# Fitting a helical minibinder to a cupin barrel

The target is a Cupin 2 conserved barrel domain protein from Desulfocurvibacter africanus, possibly just one domain of it.

Target sequence: MSESQEKASSRPGPSRKIVVLEDSFRVTEMTLPPGGEVRPHRHTWMTDVFYGLAGELLLKVEGQEAFRLACGASAEVRPGLLHGARNVGADEGRFLLVQHGGRYDFVEPSEDMAE

Starting binder, 79 residues: DEELSKLSSEQLAEVVKLVVYFMFYNKDFTDEDAISSTVLEQIGGLSEKQEKKVKKIVKKLVKVLKRVLKERKKKEEKQ

A model of the two together, with the target as the first chain:
């Protein structure tokens, strides 16, 4: 068990395909395998908007109850809020991610607090 | 805020919102040109250069969403 502390012991991450890339605006097609995860993070300036495309996705946002991102559903995450996503289904999860309103960054909580 | 952001990142985000809405909530509304025309009307007040950019973005979005919808149909046929 503990000898598998390398990448094989972590949840698989998303695959990303850029659809649109402009100043202060990007659209990415995101794919998560079953059990896959977008790790908790925040954006200093950008607003994230999620659009569910396929699969059973659970979006977690700081201070809010978990939200199921069903096909066609949407959710918005304001700058500064810690958030993440997880594929809780048996099939490939897919969503469209719109990021807008500022510079892109990706800030993980290990920089601000105990891991 | 009442509006009138220029062709800002917020307006571009609105483009995506409208395209997703038309593609997923109106199954008979998948024509790229019709979607483009409706999006341009809803946003309004765009210059010719801005309209060209919006049409290009709509084309990319429709292509992705059509592929996603097609893949869902194929999955249903296997089951």
């Amino acid at each position: 068990m503990s000898e598998s502390q390398e990448k094989a012991s972590s949840r698989p991450g998303p695959s990303r395909k850029i659809v649109v890339l402009e100043d202060s605006f990007r659209v990415t097609e995101m794919t998560l395998p079953p059990g896959g995860e977008v790790r908790p993070h925040r954006h200093t300036w950008m607003t994230d908007v999620f659009y569910g495309l396929a699969g059973e996705l659970l979006l977690k946002v700081e201070g809010q109850e978990a939200f199921r991102l069903a096909c066609g559903a949407s959710a918005e995450v304001r700058p500064g809020l810690l958030h993440g996503a997880r594929n809780v289904g048996a099939d490939e999860g897919r969503f469209l991610l719109v990021q807008h309103g500022g510079r892109y960054d990706f800030v993980e909580p290990s920089e601000d607090m105990a891991e | 805020d009442e509006e009138l952001s220029k062709l800002s990142s917020e307006q571009l985000a609105e483009v995506v919102k409208l395209v997703v809405y038309f593609m997923f909530y109106n199954k008979d509304f998948t024509d790229e040109d019709a979607i483009s025309s409706t999006v341009l009307e809803q946003i309004g007040g765009l210059s010719e250069k801005q309209e060209k950019k919006v049409k290009k973005i709509v084309k990319k979005l429709v292509k992705v969403l059509k592929r996603v919808l097609k893949e869902r149909k194929k999955k249903e046929e296997k089951q």

The site lies mostly on the target's beta strands. It combines nonpolar and aromatic side chains, including Val19, Val20, Phe25, Tyr51, Leu53, Val98 and His100, with charged ones such as Glu22, Glu29 and Arg94. The binder meets it mainly with helices 1 and 3.

All structures and binding outcomes here are computed predictions, with no affinity measurements behind them. Each trial makes substitutions in the baseline, the best binder so far, and is compared with it.

## Helix 3 beside the target's Val20 and Glu22

What happens with glutamine in place of Ile57?

Prediction: The variant is a far poorer predicted binder, and Ile57 stays. Isoleucine rests against the target's Val20. Glutamine keeps that contact and adds a hydrogen bond to target Glu22, while farther along the helix the binder's Lys75 loses its salt bridge to target Asp91. The new bond probably cannot repay the cost of drawing a polar amide out of water and onto a nonpolar surface.

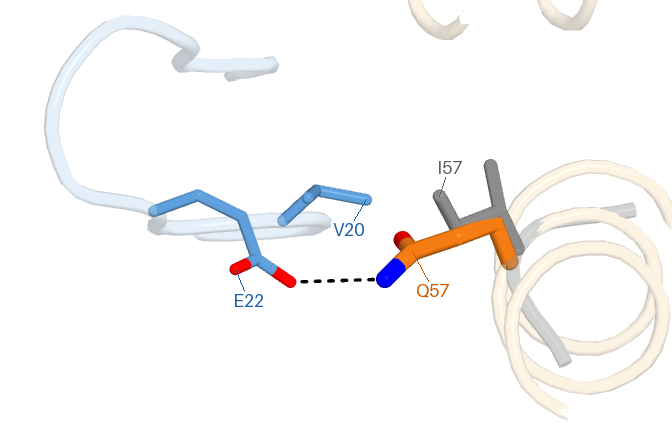
Glutamine (orange) in place of Ile57 (gray), with target Val20 and Glu22 (blue). Each close-up shows one of several predicted models, with close polar atoms joined by dashes; some don't hold up in repeat predictions, and the text doesn't count them.

How does leucine in place of Lys53 fare?

Prediction: It scores about level with the baseline and is not kept. Lysine forms a salt bridge with target Glu22, which the uncharged leucine only grazes. That charge pair seems to add little, as is common where water competes for both partners.

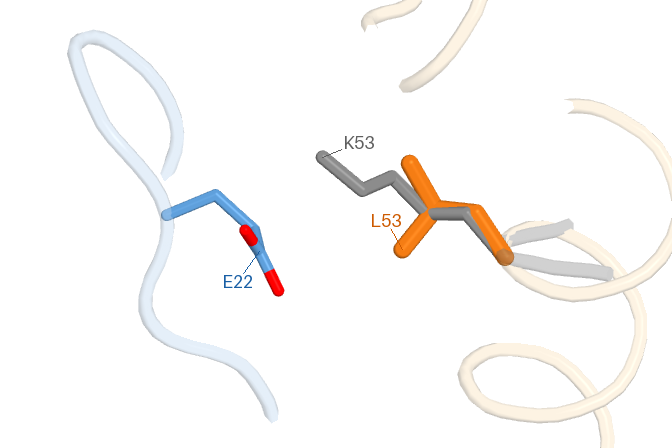
Leucine in place of Lys53, beside target Glu22.

## Helices 1 and 3 across the strands

What does alanine in place of Ser9 do?

Prediction: Predicted binding is essentially unchanged, and the baseline stands. Early in helix 1, serine touches target Ser24 and His100 and hydrogen-bonds to the backbone of target Gly101. Alanine, lacking the hydroxyl, retains only the His100 contact, while the binder's Lys6 gains a salt bridge to target Asp23. Either the hydrogen bond matters little or the new pair offsets its loss.

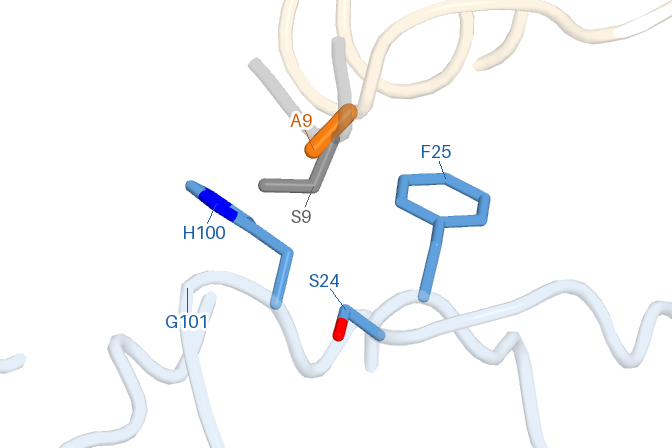
Alanine in place of Ser9, with target Ser24, Phe25, His100 and Gly101.

What about lysine in place of Val16, together with leucine in place of Ile57?

Prediction: The pair scores far below the baseline and is dropped. Val16 on helix 1 had lain against target Tyr51 and Val98, and Ile57 against target Val20. The variant cannot be placed reliably on the target, so its contacts are unknown. Burying lysine's charge is a plausible cause, but leucine's different branching could also contribute.

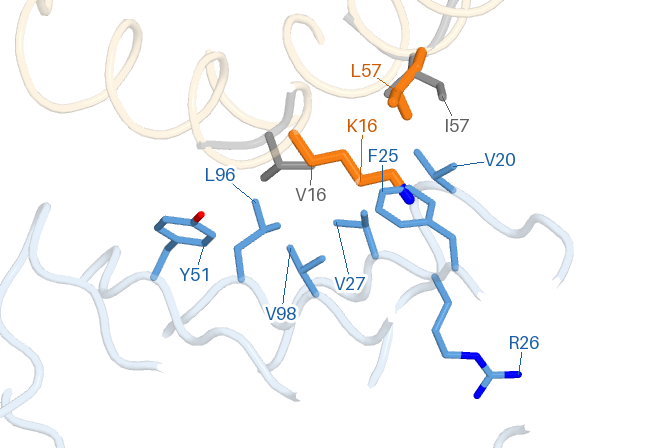
Lysine in place of Val16 and leucine in place of Ile57, overlaid on the baseline's pose near target Val20, Tyr51 and Val98.

What follows from glutamate in place of Lys60?

Prediction: The variant is a comparable predicted binder, so Lys60 remains. This helix 3 lysine lies across target Val19 and Val20, presumably using its long hydrocarbon stem. The shorter glutamate merely brushes Val19, while the binder's Val16 picks up target Phe25, which may compensate.

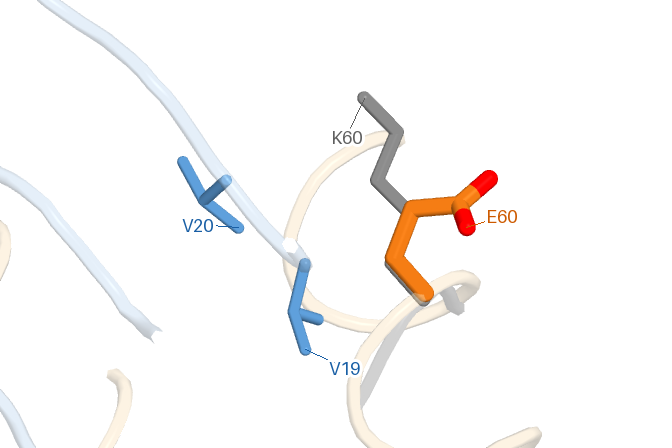
Glutamate in place of Lys60, near target Val19 and Val20.

How does the binder respond to isoleucine in place of Lys17 and tryptophan in place of Tyr25?

Prediction: Predicted binding is weaker, and neither helix 1 substitution is kept. Position 17 hardly reaches target Tyr51 with either side chain. Tyr25 sits against target Gly72 and hydrogen-bonds to its backbone, whereas tryptophan finds no lasting contact. That loss or the bulkier ring might matter, but the two substitutions' effects cannot be separated.

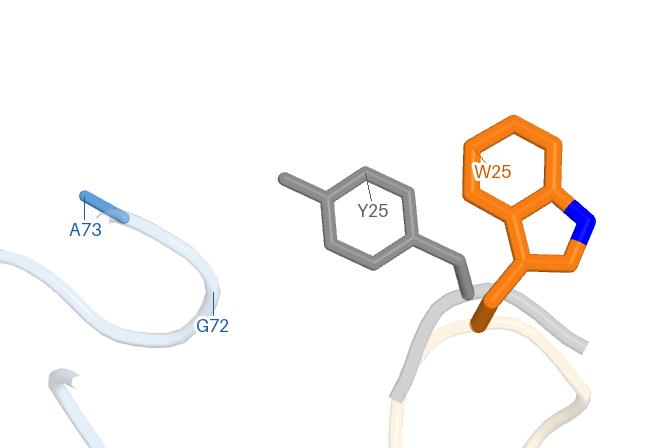
Tryptophan in place of Tyr25, with target Gly72 and Ala73.

What comes of leucine in place of Ala13 and isoleucine in place of Tyr25?

Prediction: Predicted binding is stronger, and both substitutions enter the baseline. Ala13 touches only the target's His100, while leucine also reaches its Val49 and Val98. Ile25 gives up tyrosine's contacts with target Gly72. Elsewhere, binder Ser9 hydrogen-bonds to the backbone of target Ser24, and binder Val16 and Leu65 meet target Phe25 and Leu96, respectively. Fuller nonpolar packing at position 13 is a reasonable explanation, though neither substitution is tested alone.

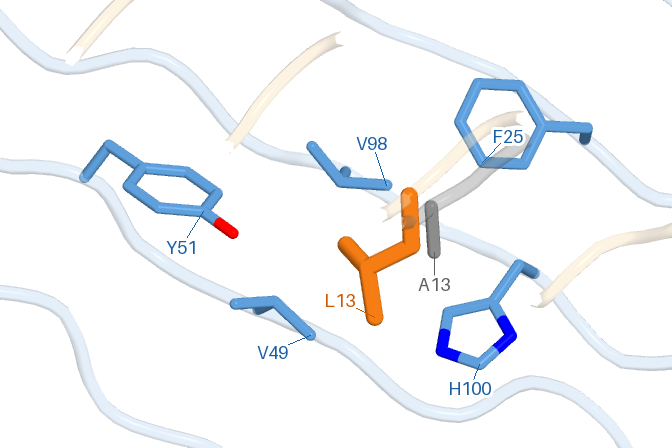
Leucine in place of Ala13, among target Phe25, Val49, Tyr51, Val98 and His100.

## The binder's outer surface and the start of helix 1

What is the effect of leucine in place of Glu14?

Prediction: The variant scores about the same and is set aside. Although next to Leu13 in helix 1, position 14 makes no sustained target contact with either side chain. Binder Ser9 loses its hydrogen bond to target Ser24, apparently at little cost.

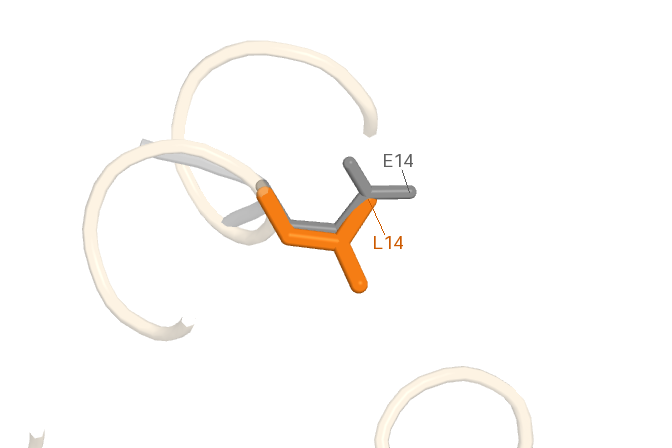
Leucine in place of Glu14, with no target residue nearby.

And aspartate in place of Ala34?

Prediction: Predicted binding holds steady, and Ala34 stays. Neither residue engages the target from this spot in helix 2, so the added charge has no partner there. The binder's Leu65 slips off target Leu96 without an evident penalty.

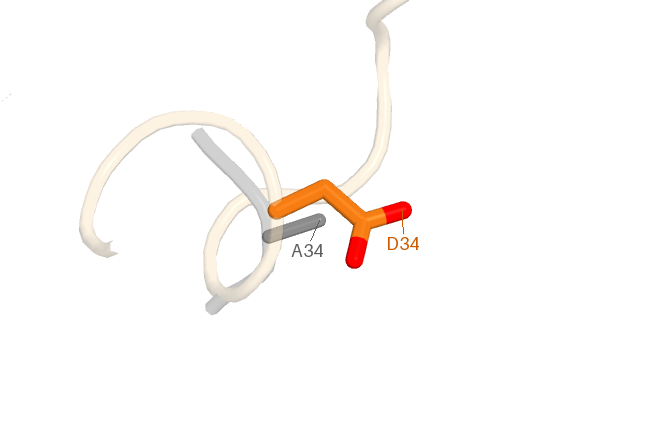
Aspartate in place of Ala34, with no target residue close enough to show.

What happens with phenylalanine in place of Ser9?

Prediction: It scores on a par with the baseline and is not adopted. The ring keeps serine's contact with target His100 but cannot hydrogen-bond to the backbone of target Ser24. Binder Ile25 and Leu61 gain contacts with target Gly72 and Val20, respectively, while binder Leu13 loses His100. The gains and losses may cancel.

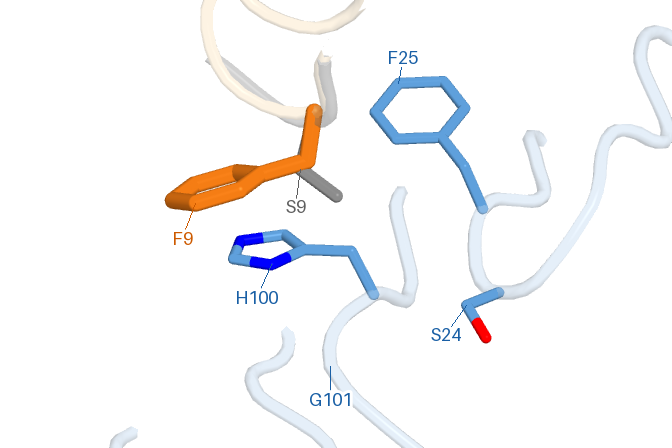
Phenylalanine in place of Ser9, with target Ser24, Phe25, His100 and Gly101.

What happens with isoleucine in place of Ser9?

Prediction: This is a better predicted binder and becomes the baseline. Like phenylalanine, isoleucine touches target His100 and forgoes the hydrogen bond, and binder Leu61 again meets target Val20. This time binder Leu13 keeps His100 and adds target Phe25, although both it and binder Val16 lose target Val98. Since alanine and phenylalanine brought no gain, nonpolar character alone seems insufficient. Isoleucine's branched shape may seat the helix more favorably.

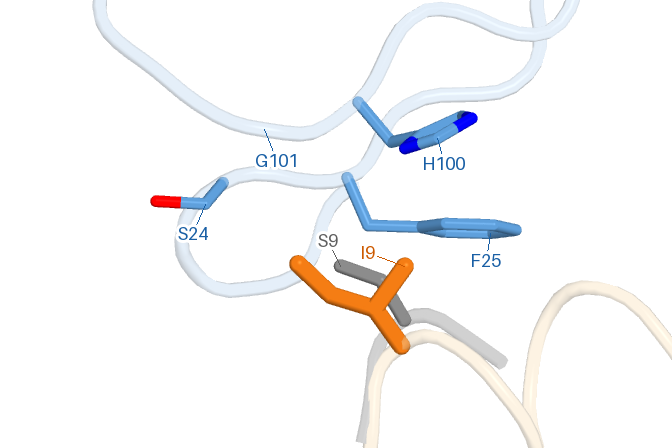
Isoleucine in place of Ser9, with target Ser24, Phe25, His100 and Gly101.

## The target's Leu53 patch and the periphery

How do methionine in place of Phe24 and valine in place of Ile35 fare?

Prediction: Together they score about level with the baseline, which stands. On helix 1, flexible methionine preserves phenylalanine's contact with target Leu53 and adds target Cys71. Position 35 on helix 2 has no stable target contact either way. Losses elsewhere may offset the addition: binder Leu65 leaves target Leu96, and binder Arg72 loses both its hydrogen bond to the target's Leu53 backbone and its contact with target Ala54.

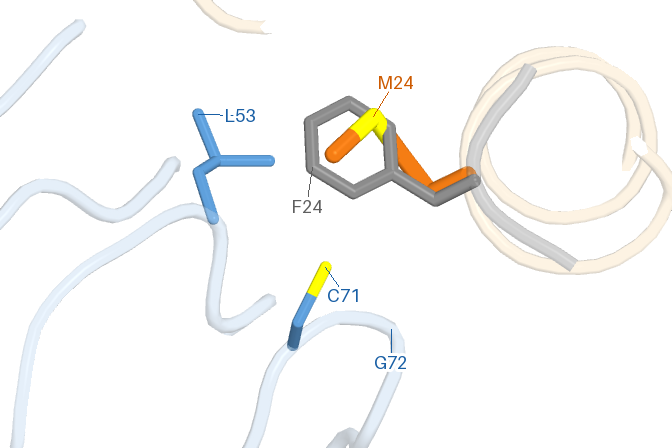
Methionine in place of Phe24, near target Leu53, Cys71 and Gly72.

What about arginine in place of Lys6 and histidine in place of Lys75?

Prediction: Predicted binding is much the same, and both lysines remain. In a binder loop, Lys6 forms a salt bridge with target Asp23, which arginine only skims. Late in helix 3, histidine stays against target Asp91, trading lysine's salt bridge for a hydrogen bond. Neither charge pair appears essential.

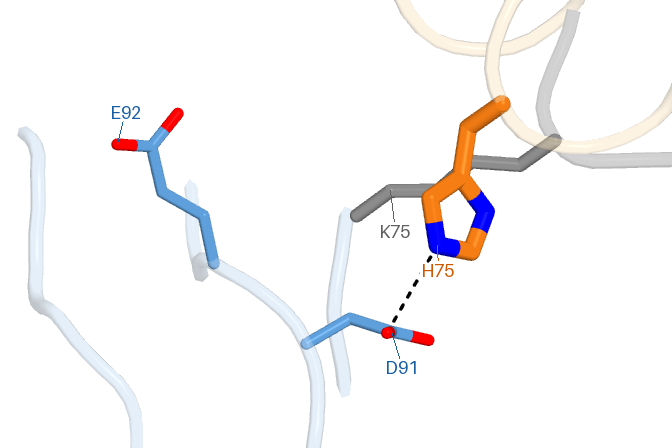
Histidine in place of Lys75, beside target Asp91 and Glu92.

What follows from lysine in place of Gln42 and isoleucine in place of Leu65?

Prediction: The result is a similar predicted binder, and neither substitution carries forward. Position 42 on helix 2 has no regular target partner before or after. Leu65 on helix 3 nestles against target Leu53 and Leu96, which isoleucine scarcely reaches. Binder Phe24 gains contacts with target Cys71 and Gly72, perhaps making up the difference.

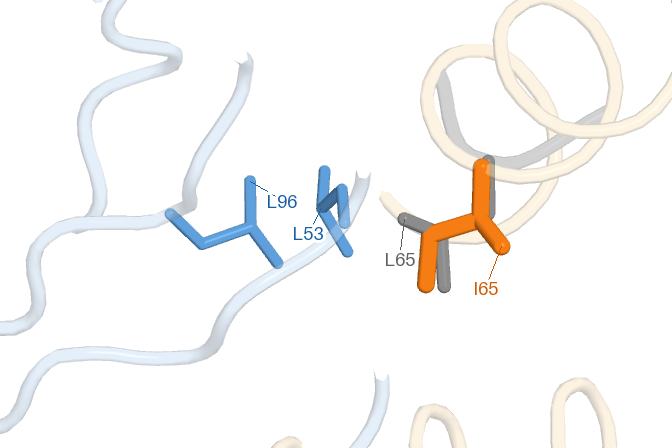
Isoleucine in place of Leu65, near target Leu53 and Leu96.

What do histidine in place of Lys6 and phenylalanine in place of Lys60 do?

Prediction: Predicted binding is much weaker, so both are discarded. In the baseline, Lys6 pairs with target Asp23 and Lys60 leans on target Val19. The variant has no dependable bound arrangement from which to read contacts. Both positions tolerated other substitutions earlier, so the particular replacements may be responsible. A rigid ring might fit poorly at position 60, but histidine cannot be ruled out.

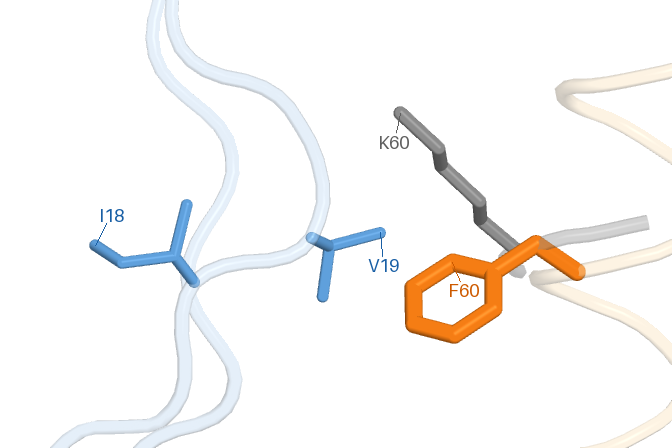
Phenylalanine in place of Lys60, with target Ile18 and Val19.

How does methionine in place of Thr38 compare?

Prediction: It scores about the same, and Thr38 stays. Neither side chain keeps contact with the target from helix 2, so the extra nonpolar surface probably has nothing there to cover.

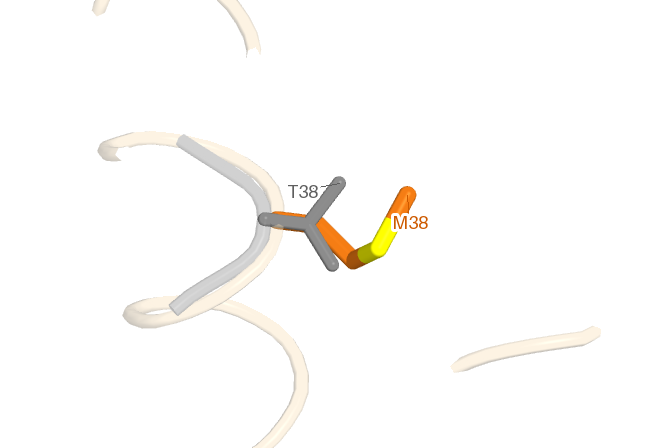
Methionine in place of Thr38, with no target residue in range.

## The whole interface

The best design scores above the starting binder. It carries isoleucine in place of Ser9, leucine in place of Ala13 and isoleucine in place of Tyr25.

Final sequence: DEELSKLSIEQLLEVVKLVVYFMFINKDFTDEDAISSTVLEQIGGLSEKQEKKVKKIVKKLVKVLKRVLKERKKKEEKQ

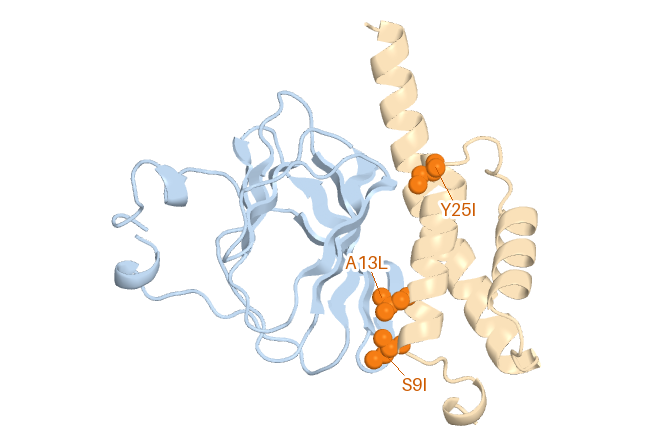
The final complex, with the target pale blue, the binder pale orange and the side chains that differ from the start as orange spheres.

The predictions favor a nonpolar face on helix 1, with branched Ile9 against target His100 and Leu13 against target Phe25 and His100, although the evidence for Leu13 comes from a paired substitution. Binder Leu12, Val16, Val20 and Phe24 continue that face over target Phe25, Tyr51 and Leu53.

On helix 3, they favor nonpolar isoleucine over glutamine at position 57, facing target Val20. Binder Leu61, Val64, Leu65 and Val68 extend the modelled packing across target Val20, Val19, Leu53 and Leu96. Salt bridges from binder positions 6, 53 and 75 appear replaceable, while those from Arg67 and Glu71 are untested. Substitutions away from the target, at positions 14, 34, 35, 38 and 42, bring no predicted gain.

The predictions argue against a polar side chain at position 57, even one that adds a hydrogen bond. They also disfavor three binder combinations: Lys16 with Leu57, His6 with Phe60 and, less severely, Ile17 with Trp25. Overall, they favor well-fitted nonpolar side chains across this target's strands over additional polar contacts.